User: What chemical problem does this site on rice tropinone reductase I pose for an antibody Fv?

Target: MASSGAGRDERWILAGATALVTGGSKGIGRAIVEELVGFGSTVHTCARSEAELSRCQEELTAKGLAVSFSVCDVSVRTDREELVSRVRELFGGKLNILIFTIW

Starting Fv: VH: QVQLQQSGAELVKPGASVKLSCKASGYTFTLYSMQWVKQRPGQGLEWIGEIYPGFGTINYNQKFKGKATLTVDTSSSTAYMQLSSLTSEDSAVYYCANLRVSSAYWGQGTTLTVSS VL: DVVMTQTPLSLPVSLGDQASISCRSSQSYDDDYSLRRVHWYLQKPGQSPKLLIYKGSNRASGVPDRFSGSGSGTDFTLKISRVEAEDLGVYFCSQEANFSLTFGGGTKLEIK

Model: A helix mixes positive and negative side chains beside hydrophobic strands and loops, so a binder must accommodate both charges and nonpolar surface. Numbering runs sequentially along each chain. All structures and binding outcomes here are predictions, with no affinity measurements behind them.

User: Heavy L99 packs against target R77 and hydrogen-bonds to it through the backbone. What does L to D at position 99 do?

Model: Predicted binding is weaker. No reliable pose emerges, so contacts cannot explain why an acid fares poorly beside this arginine.

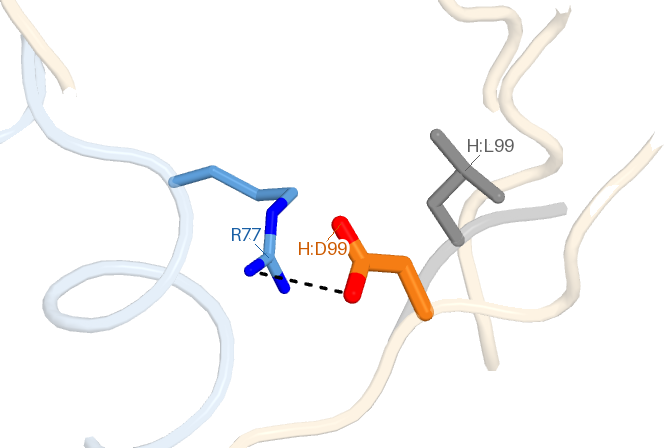
Heavy L to D at position 99 near target R77, with the old side chain gray, the new orange and the target blue. The close-ups each come from a single predicted structure, whose polar contacts are dashed; the text counts only contacts that most of the models share.

User: Heavy S33 grazes target E81. What about S to D at position 33?

Model: This variant has weaker predicted binding and an uncertain pose. Repulsion from target E81 is a plausible cause.

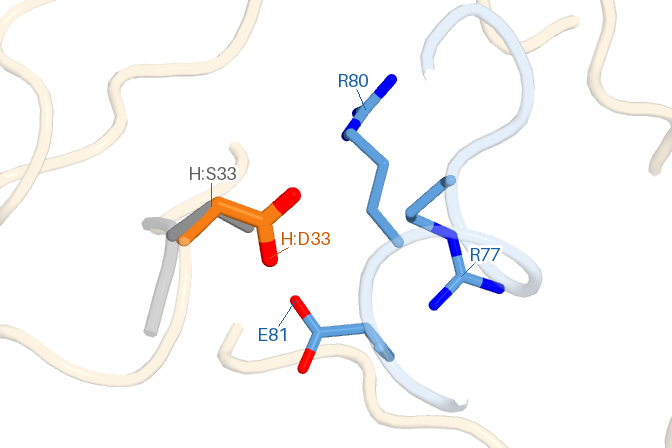
Heavy S to D at position 33, with target R77, R80 and E81.

User: Heavy G54 has no steady contact, and light S100 brushes target S75. Suppose we combine heavy G to F at position 54 with light S to R at position 100?

Model: Predicted binding is much weaker. Both add bulk, but without a dependable pose neither can be singled out.

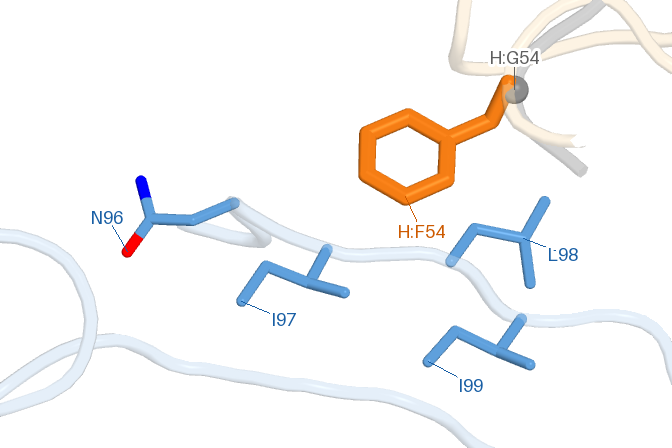
Heavy G to F at position 54, with target N96, I97, L98 and I99.

User: Heavy Y52 hydrogen-bonds to target R80 and packs against R80, L98 and F100. Heavy T57 bonds to target F100's backbone and contacts F100 and W103. Light N98 skims target S75. What follows from heavy Y to T at position 52, heavy T to I at 57 and light N to S at 98?

Model: Weaker predicted binding, with no trustworthy pose. Losing the aromatic ring or the threonine's hydrogen bond may contribute.

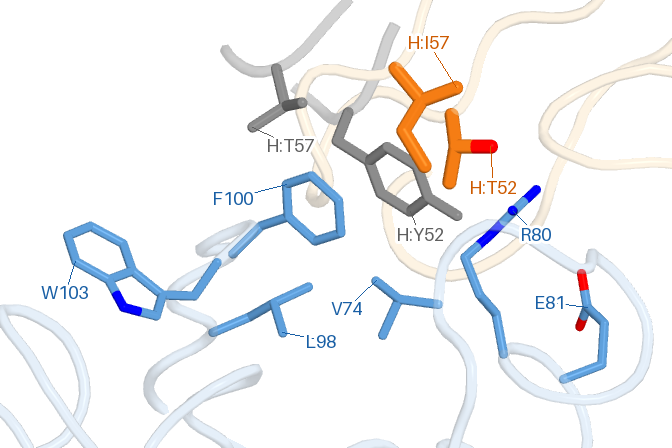
Heavy Y to T at position 52 and T to I at 57, with target R80, L98, F100 and W103.

User: And heavy S to D at position 33, beside target E81, with light N to D at 98, beside target S75?

Model: Predicted binding weakens and the pose is unresolved. The heavy mutation did that alone, so the light one offers no evident rescue.

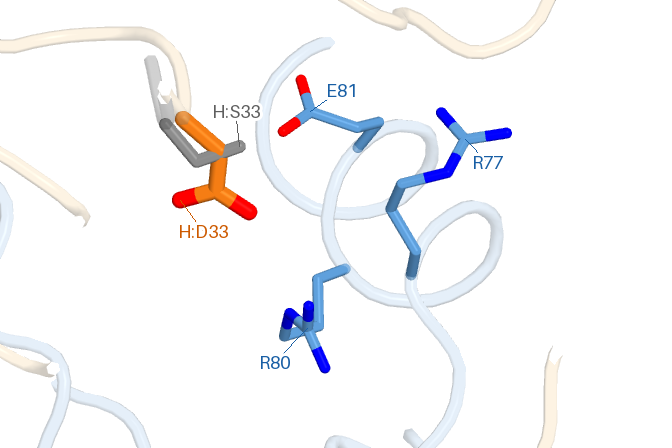
Heavy S to D at position 33, with target R77, R80 and E81.

User: Heavy E50 forms a salt bridge with target R80. How does E to P at position 50 fare?

Model: Predicted binding is far weaker, with no settled pose. Proline removes the charge and may also distort the backbone.

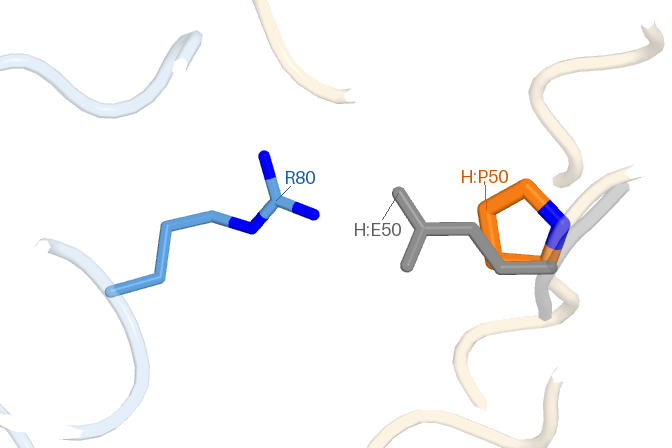
Heavy E to P at position 50, with target R80.

User: Heavy T57 holds target F100, and heavy V101 rests on target T78, E81 and E82. Light F99 contacts target V74, S75 and W103, pairing backbones with S75. What about heavy T to V at position 57, heavy V to S at 101 and light F to G at 99?

Model: The variant shows much weaker predicted binding and no reliable pose. Stripping nonpolar bulk and a hydroxyl together probably costs too much.

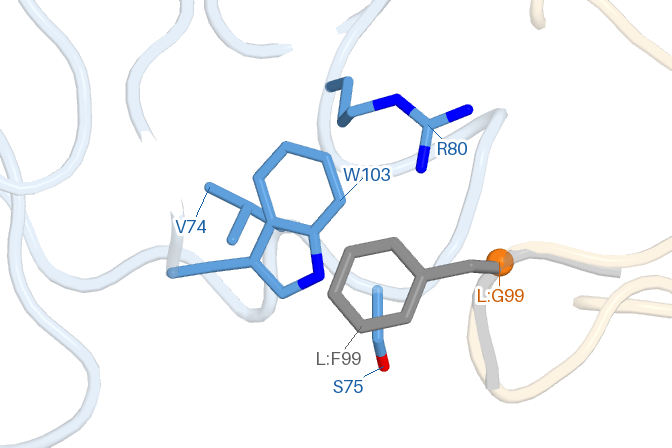
Light F to G at position 99, with target V74, S75, R80 and W103.

User: Heavy Y32 hydrogen-bonds to target R88, and heavy N59 grazes target R80 and W103. Light E96 lies against target V76, R77 and T78, salt-bridging R77 and hydrogen-bonding T78. Consider heavy Y to R at position 32, heavy N to Y at 59 and light E to W at 96.

Model: Predicted binding falls sharply, leaving the pose uncertain. Tryptophan cannot replace the salt bridge, and the new arginine may repel target R88.

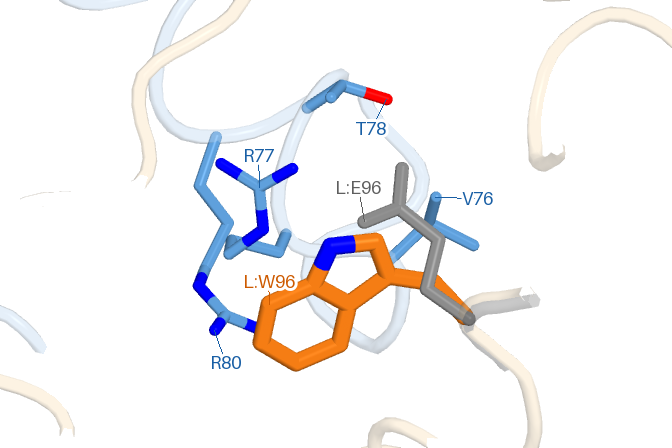
Light E to W at position 96, with target V76, R77, T78 and R80.

User: Heavy Y32 meets target R88, heavy L99 meets target R77, and light A97 brushes target S75. What about heavy Y to H at position 32, heavy L to D at 99 and light A to G at 97?

Model: Predicted binding is stronger, making this the parent sequence. Heavy H32 hydrogen-bonds to target E81, while heavy D99 keeps the leucine's contacts and adds a salt bridge to target R77. Light G97 makes only glancing contact, but neighboring E96 gains a bond to target R77's backbone. Since the aspartate alone fared worse, its value seems to depend on the accompanying mutations.

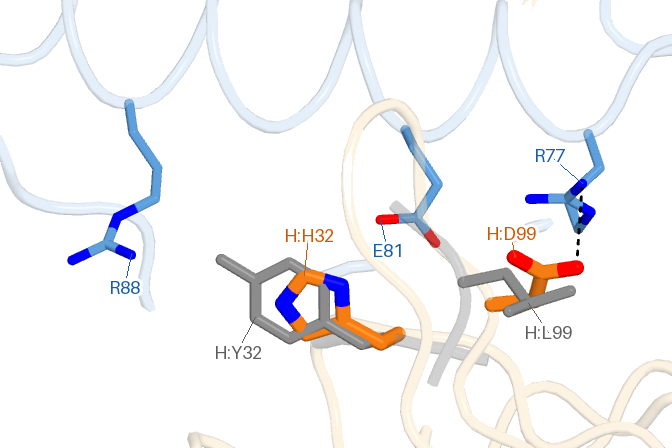
Heavy L to D at position 99 and Y to H at 32, with target R77, E81 and R88.

User: In this parent, heavy L31 contacts target L95 and L98, and heavy N59 skims target R80, F100 and I102. What do L to F at position 31 and N to Y at 59 do?

Model: They give weaker predicted binding. Heavy F31 lies against target R88 and heavy Y59 against target R80, while heavy Y52 loses target F100 and heavy F55 loses target I32 and I99. The new packing apparently fails to repay those hydrophobic losses.

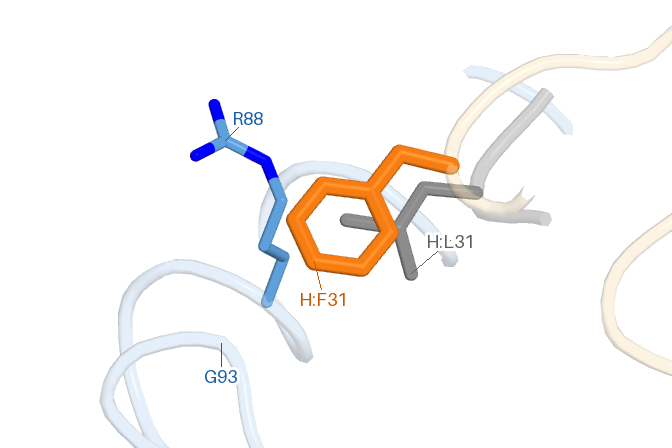
Heavy L to F at position 31, with target R88 and G93.

User: Heavy T57 bonds to target F100's backbone. It and light F99 both contact target F100 and I102, with light F99 also on V74 and S75. How about heavy T to F at position 57 and light F to S at 99?

Model: Predicted binding is much weaker, without a dependable pose. Both variants removing this light-chain ring fare badly, suggesting it matters, though each also changes heavy T57.

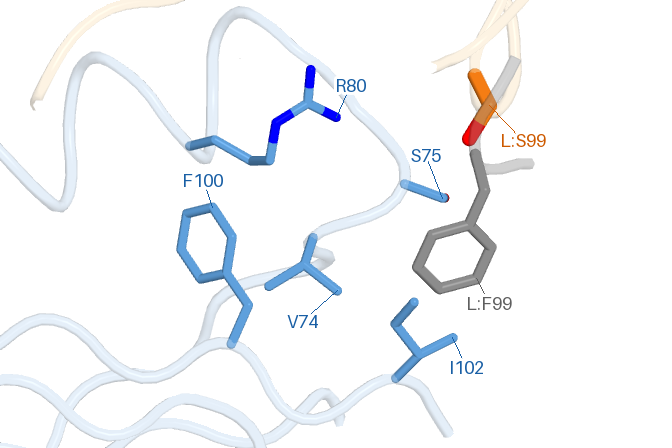
Light F to S at position 99, with target V74, S75, F100 and I102.

User: Heavy S33 grazes target R77 and E81, heavy T57 holds target F100, and heavy V101 covers target T78, E81 and E82. What of S to V at position 33, T to E at 57 and V to I at 101?

Model: Here predicted binding is weaker. Heavy V33 gains packing on target R77 and a backbone bond to E81, but heavy E57 scarcely reaches target F100 and heavy I101 loses target T78. Those losses may outweigh the gains.

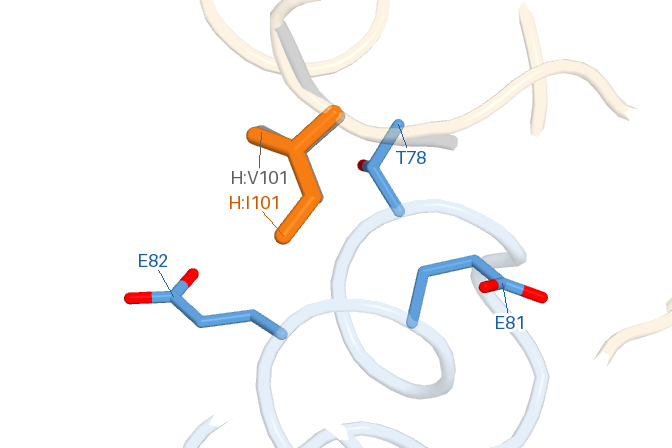
Heavy V to I at position 101, with target T78, E81 and E82.

User: Heavy L31 sits on target L95 and L98, and light R37 salt-bridges target D73. What happens with heavy L to D at position 31 and light R to K at 37?

Model: Predicted binding strengthens, and this becomes the parent sequence. Heavy D31 salt-bridges target R88, light K37 packs against target V76, and heavy H32 and S33 gain contacts with target E81, although heavy Y52 loosens. Charge pairing plausibly helps, but neither mutation is isolated.

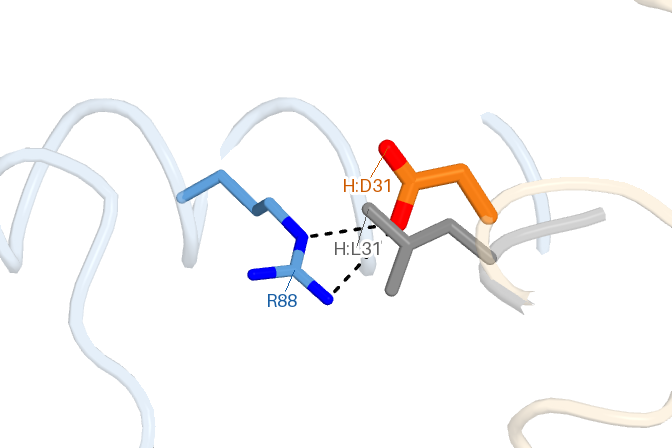
Heavy L to D at position 31, with target R88.

User: Heavy Y52 now only brushes target R80, E81 and V84, while heavy F55 covers target R80, V84, L98 and F100. What about Y to F at position 52 and F to V at 55?

Model: Predicted binding is about the same, so the parent stays. Heavy F52 picks up target F100, while heavy V55 retains only target L98 and F100. Gains and losses may cancel.

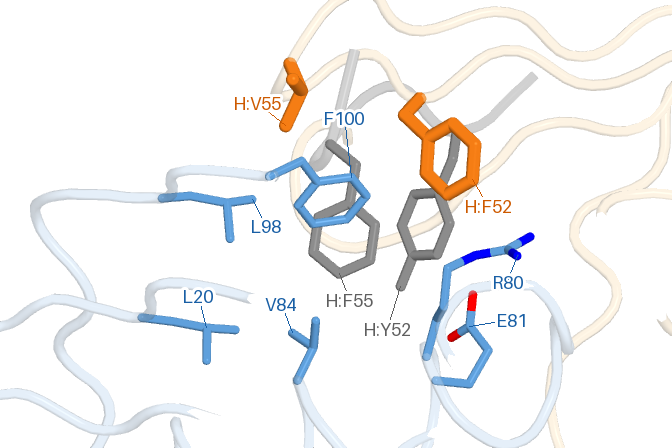
Heavy F to V at position 55 and Y to F at 52, with target R80, V84, L98 and F100.

User: Heavy G54 just reaches target L98. What does G to F at position 54 do on this parent?

Model: Predicted binding is stronger, and the mutation is kept. The ring packs against target L20, V84, L95 and L98, probably burying a hydrophobic patch that glycine left open. Its earlier poor showing may reflect the accompanying light-chain arginine or the different parent.

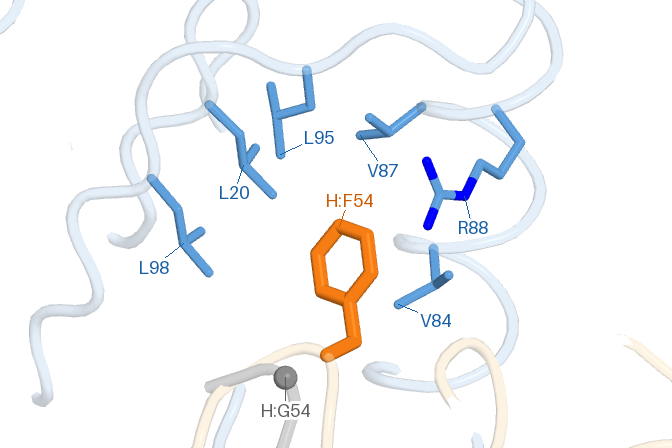
Heavy G to F at position 54, with target L20, V84, L95 and L98.

User: Which design is best overall, and what does this target want?

Model: That last variant, with far stronger predicted binding than the start and a confidently modelled interface.

Final Fv: VH: QVQLQQSGAELVKPGASVKLSCKASGYTFTDHSMQWVKQRPGQGLEWIGEIYPFFGTINYNQKFKGKATLTVDTSSSTAYMQLSSLTSEDSAVYYCANDRVSSAYWGQGTTLTVSS VL: DVVMTQTPLSLPVSLGDQASISCRSSQSYDDDYSLRKVHWYLQKPGQSPKLLIYKGSNRASGVPDRFSGSGSGTDFTLKISRVEAEDLGVYFCSQEGNFSLTFGGGTKLEIK

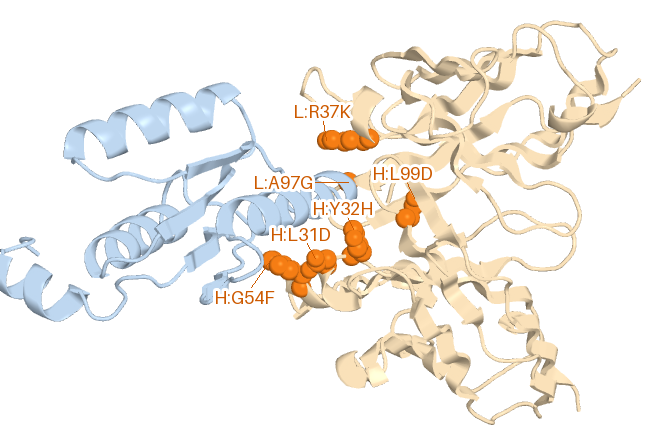
The final complex, with the target pale blue, the binder pale orange and side chains that differ from the start as orange spheres.

The predictions favor acids facing the target's arginines: heavy D31 for R88, heavy E50 for R80, and heavy D99 with light E96 for R77. Heavy H32 and S33 supply hydrogen bonds to target E81, while light R36 and K55 pair with target D79 and E82.

They also favor aromatic rings on the nonpolar surfaces: heavy F54 and F55 around target V84 and L98, and light F99 at target V74 and I102. Heavy D99 and F54 appear only in particular combinations among the improved designs, so context matters.

Avoid an acid at heavy position 33 and proline at heavy 50. Be wary of replacing heavy T57, heavy V101, light E96 or light F99, though that evidence comes only from combined mutations.